# Reading a minibinder's interface with an enoyl-CoA hydratase

The target is an enoyl-CoA hydratase/carnithine racemase from Actinomycetes. The site is made mostly of loops, with a few helical residues, and mixes arginines and lysines with nonpolar patches.

Target sequence: MSDITVSRDAAVLTIAINRPERLNSVTTDVLNDLADLILEAGADPDVRVITLTGTGRAFSSGADLKSGAGGKPGTDTIMAANRLIRAVRDARQPTVAVVNGPAVGVGCSLALAADLVLASSNAYFLLSFTSIGLMPDGGATALVPTAVGRARAMAMALVPERIPASEAVAWGLIYQAVDAEELDAAAKALTDRLATGAPLALAAAKKAVNAATLTSLEGALGRELEGQGHLLRTSDVAEAVVAFGEKRPPKFTGA

The starting design is a 64-residue minibinder with three helices: MSKAEELYEKFVEFAKEFGDDGEDDNEDDLDIAFMFFIIFQMGENGGDYSAEDWQLALEKYKNR

All structures and binding outcomes here are predictions, computed with a model of the interface rather than measured.

## G43S and Q55E

The binder's G43 has no steady target contact, while its Q55 hydrogen-bonds to the backbone of target E246. What happens when they become serine and glutamate?

The variant scores below the starting design, and the model cannot place it reliably. Glutamate cannot donate a hydrogen bond as glutamine does, which may matter, but either swap could be responsible.

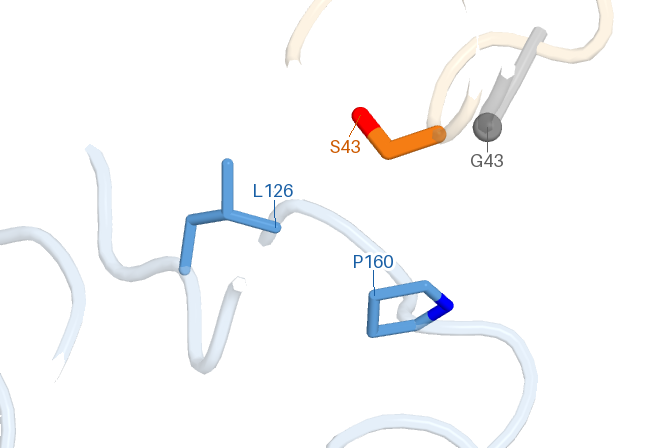
G43S is shown near target L126 and P160, with the old residue gray, the new one orange and the target's residues blue. These views use one predicted model apiece and draw its polar contacts as dashes; the text goes by what most predictions agree on, which may be fewer bonds.

## D28N and D31S

On binder helix 2, D28 forms a salt bridge with target K66, and D31 with target K247. How do neutral, polar replacements compare?

Predicted binding is worse, so the start remains the running best. No dependable pose emerges, though removing two negative charges beside lysines is a plausible cause.

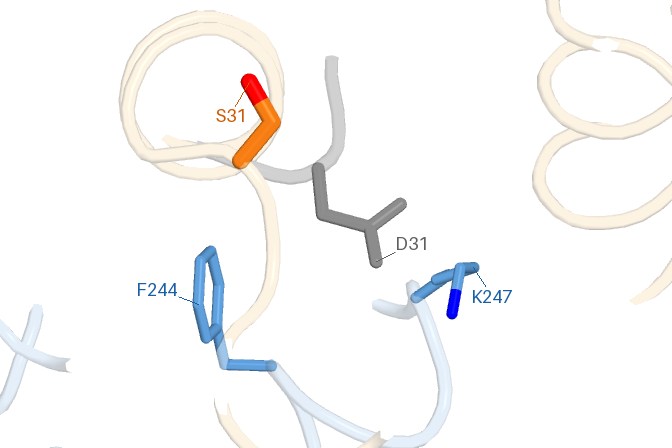
D31S is shown with target F244 and K247.

## F40D

F40, on binder helix 2, rests against target R162. What does trading its ring for a short acid do?

The modelled interaction gets stronger, and F40D is carried forward. D40 makes a salt bridge with R162, suggesting that an opposite charge suits this arginine better than an aromatic surface does.

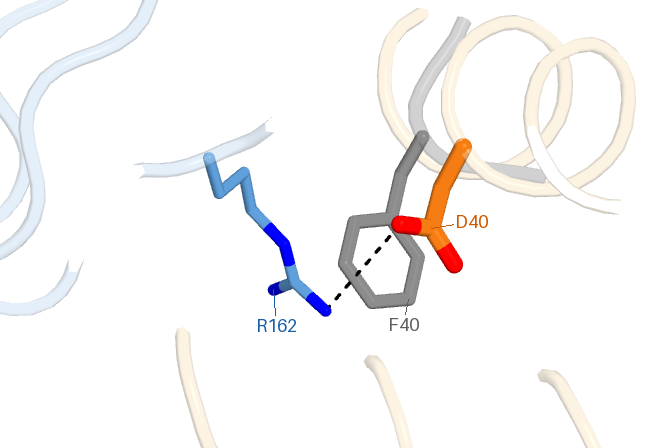
F40D is shown with target R162.

## W54V

W54, on binder helix 3, lies against target R248 and P249. How does valine fare there?

It makes a far poorer predicted binder than the running best, with no trustworthy placement. Valine probably cannot cover the surface that tryptophan's broad rings span.

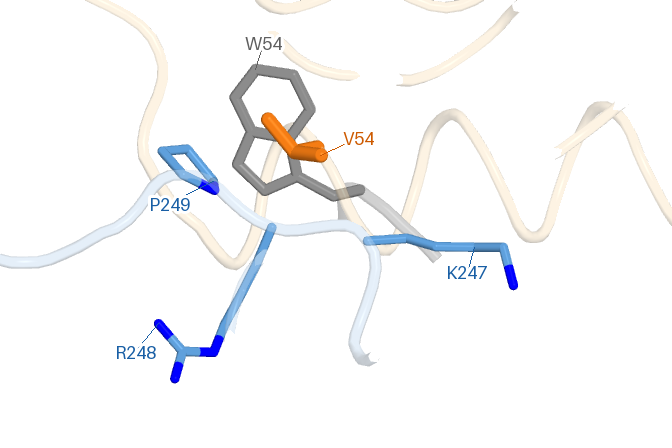
W54V is shown with target K247, R248 and P249.

## D31Y

In the running best, binder D31 pairs with both K66 and K247 of the target. What follows from putting tyrosine there?

The variant is far less likely to bind, by the model, and its position on the target is uncertain. Lost charge, added bulk or both may explain this; the earlier variant containing D31S also gives up this charge.

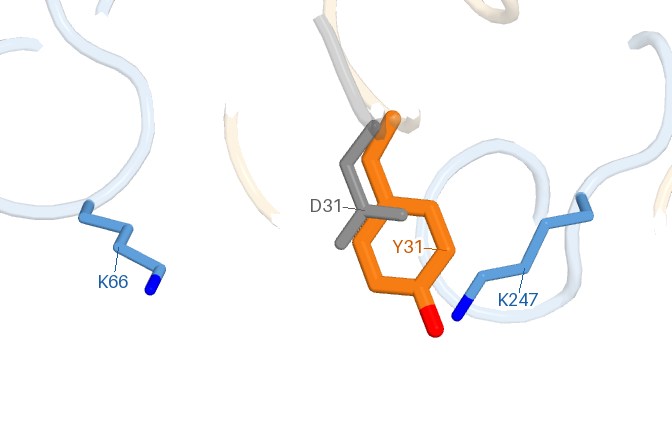
D31Y is shown with target K66 and K247.

## D29E

D29, on binder helix 2, touches target E21. What does lengthening this acid by one carbon do?

The design is predicted to bind better and becomes the running best. E29 contacts target L23 and forms a salt bridge with target R57, so the extra reach likely brings its charge to a suitable partner.

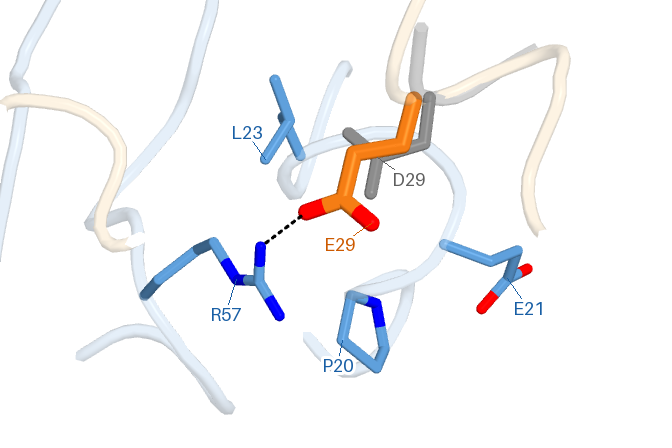
D29E is shown with target P20, E21, L23 and R57.

## W54Q

Binder W54 still sits against target R248 and P249. How does flexible, polar glutamine compare?

The variant scores far below the running best, and the model settles on no clear arrangement. Taken with valine, this points to a need for a large, flat side chain.

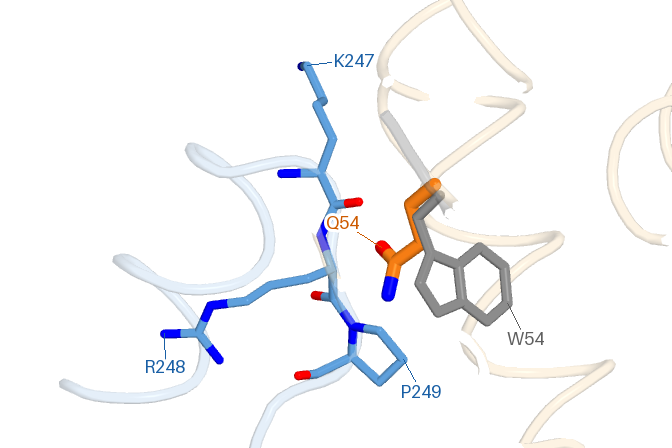
W54Q, laid onto the earlier design's pose, is shown with target K247, R248 and P249.

## I39F and M42Q

On binder helix 2, I39 touches target S131 and F244, while M42 touches target S131, P249 and P250. What if the first grows and the second turns polar?

The modelled interaction gets weaker, and neither swap is kept. F39 adds target S128 and I132 to its neighbours, but Q42 only grazes methionine's former partners. Poorer contact with the prolines may outweigh the additions, or phenylalanine may fit awkwardly.

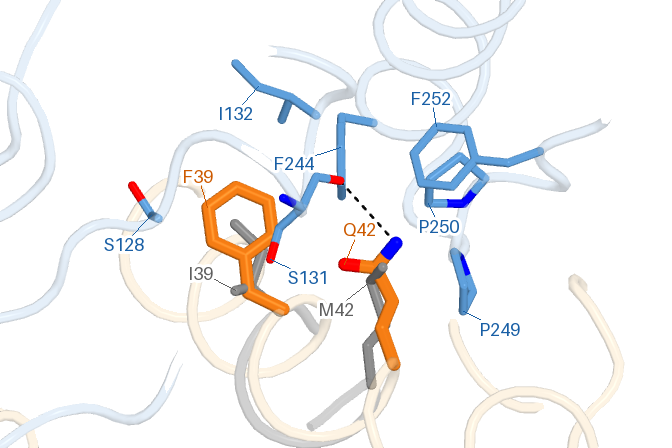
I39F and M42Q are shown with target residues including S128, S131, I132, F244, P249 and P250.

## E44K and L58Y

E44, on binder helix 2, has no lasting target contact, and L58, on helix 3, leans on target K247. What comes of a charge reversal together with a new ring?

The result is a better predicted binder, and both swaps join the running best. Y58 keeps the K247 contact, perhaps offering the lysine's carbon chain a broader surface. K44 sits near target R162, a like charge that would normally repel it. The contacts do not settle why the pair helps.

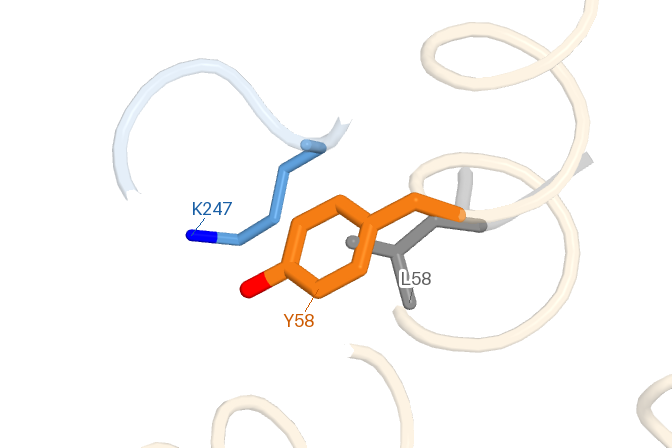
L58Y is shown with target K247.

## D24F and F36L

D24, in a binder loop, has no regular partner on the target, while F36, on helix 2, touches target S61 and V104. How does adding one ring and removing another turn out?

The variant scores above the running best and replaces it. F24 just brushes target R57, and L36 retains only V104. Elsewhere, binder E23 gains a backbone hydrogen bond to R57, and binder F18 loses contact with target P102. A loop adjustment or an easier fit for leucine could be the reason.

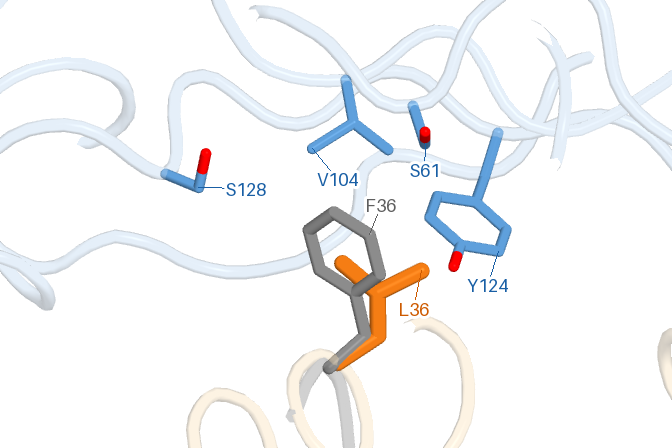
F36L is shown with target S61, V104, Y124 and S128.

## E17N

E17, on binder helix 1, forms a salt bridge with target R162. What does a shorter, neutral amide do?

Predicted binding is about the same, and the running best keeps E17. N17 hydrogen-bonds to R162 and touches target Y124, while binder F18 regains target P102. These contacts may offset the lost salt bridge.

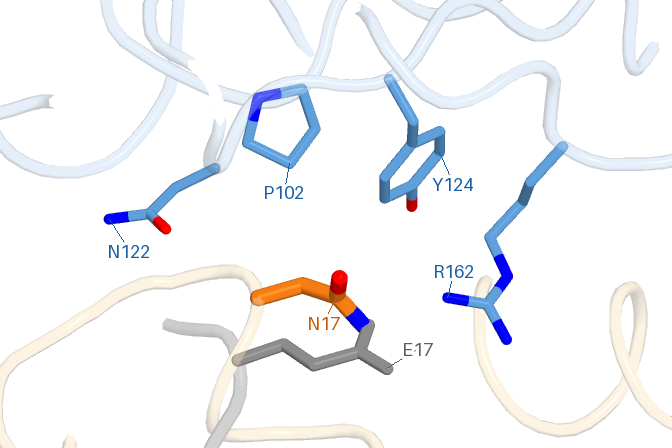
E17N is shown with target P102, N122, Y124 and R162.

## W54V in a changed background

Binder W54 meets target R248 and P249 as before, but other positions have changed. What does valine do now?

The variant is predicted to bind worse, though the drop is smaller than before. V54 holds P249 but loses R248, while binder F18 picks up target P102 and binder Q55 picks up target K247. The rest of the interface may now cushion the loss.

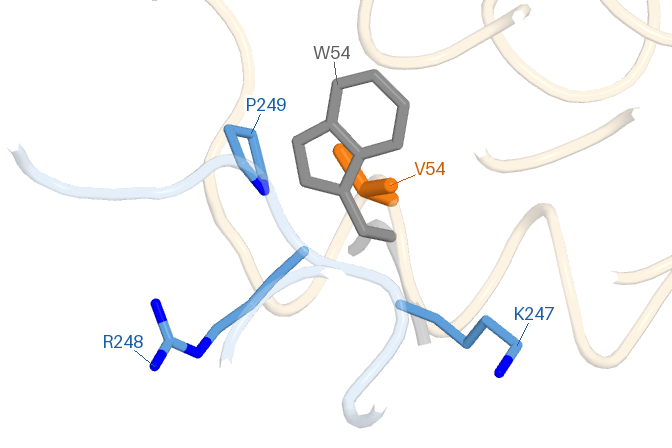
W54V is shown in this background with target K247, R248 and P249.

## E29Y and F34V

Binder E29 touches target E21 and L23, shares a backbone hydrogen bond with E21 and pairs with target R57. F34, on the same helix, lies against target K247. How do tyrosine and valine compare?

The modelled interaction gets much weaker, and both swaps are dropped. Y29 still touches E21 and L23, and V34 still touches K247, but the salt bridge and hydrogen bond disappear. Binder G19 and E23 also lose backbone hydrogen bonds to R57, and binder A51 leaves target R248. Disruption around R57 is a likely cause, although F34V may contribute.

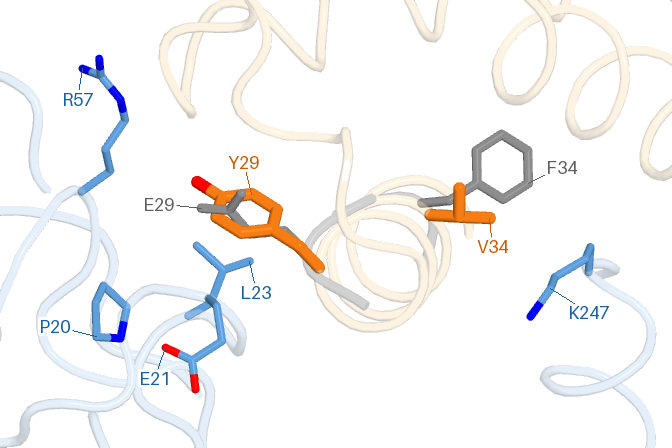
E29Y and F34V are shown with target P20, E21, L23, R57 and K247.

## F24D and I32Q

Binder F24 skims target R57, and I32, on helix 2, nestles against target R22 and L23. What happens when both become polar?

The variant is less likely to bind, by the model, and is set aside. D24 has no steady contact, and Q32 keeps L23 but exchanges R22 for a hydrogen bond to target S61. Binder D20 and E23 lose their links to R57, although binder F18 gains target P102 and binder D31 pairs with target K66. The cost may lie around R57 or in partly burying an amide.

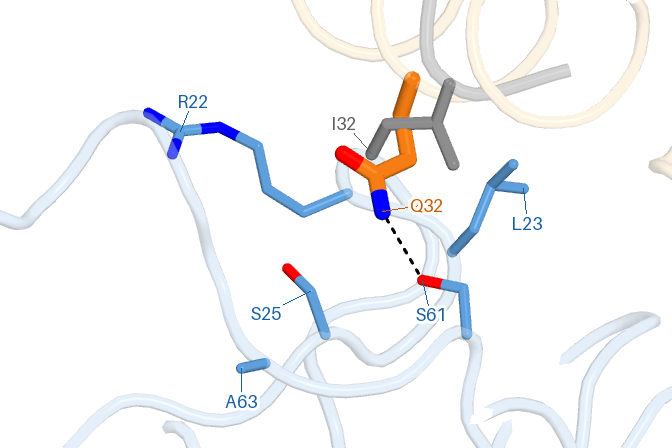
I32Q is shown with target R22, L23, S25, S61 and A63.

## N26D

N26, in a binder loop, touches target E21. What is the effect of giving it a negative charge?

The variant scores about level with the running best, which stays unchanged. D26 still touches E21, binder F24 settles against target R57, and binder D31 pairs with target K66. Any repulsion between the acids seems small or compensated.

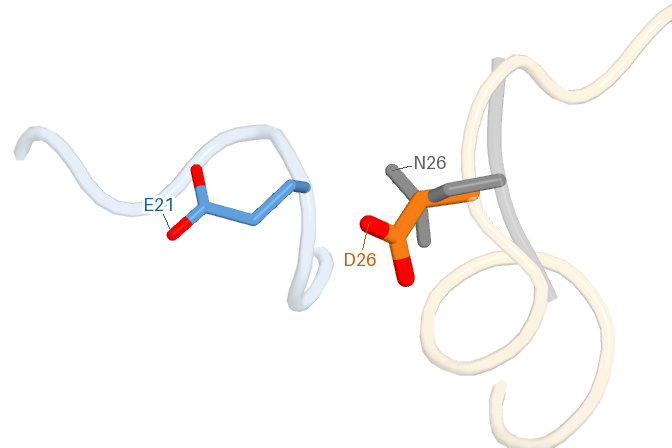
N26D is shown with target E21.

## What this target wants from a binder

The best design overall carries D24F, D29E, F36L, F40D, E44K and L58Y. It is predicted to bind far better than the start, with a confidently modelled interface.

Its sequence: MSKAEELYEKFVEFAKEFGDDGEFDNEDELDIAFMLFIIDQMGKNGGDYSAEDWQLAYEKYKNR

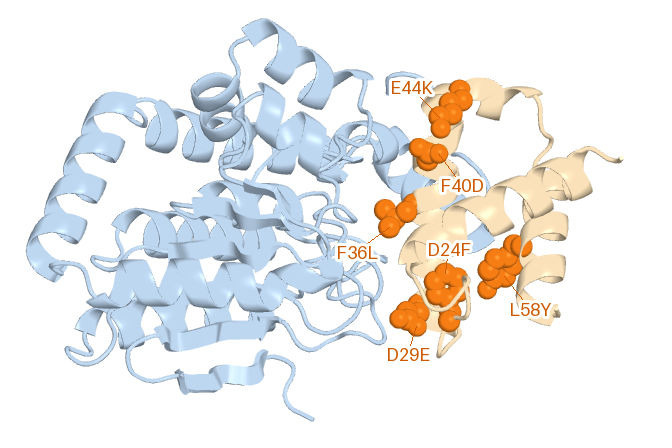
The whole complex is shown with the target pale blue, the binder pale orange and the side chains that differ from the start as orange spheres.

The predictions favor binder acids that reach the target's positive residues: D40 for R162, E29 for R57 and D31 for K247, each supported by a single swap. Binder D28 also pairs with target R22 and K66, while binder F18, G19, D20 and E23 complete the network around R57.

They also favor a broad aromatic at binder position 54, against target R248 and P249. Nonpolar binder residues I32, M35, L36, I38, I39 and M42 line the helix 2 contact, and F34 and Y58 meet target K247, though none of these is varied alone. Binder position 17 tolerates asparagine, and position 26 aspartate.

By the model, the changes to avoid are shrinking binder W54, removing the acids at binder positions 28, 29 and 31, and disturbing the bonds to target R57. Paired swaps also suggest caution with polar residues at binder positions 32 and 42, and with an acid at 55.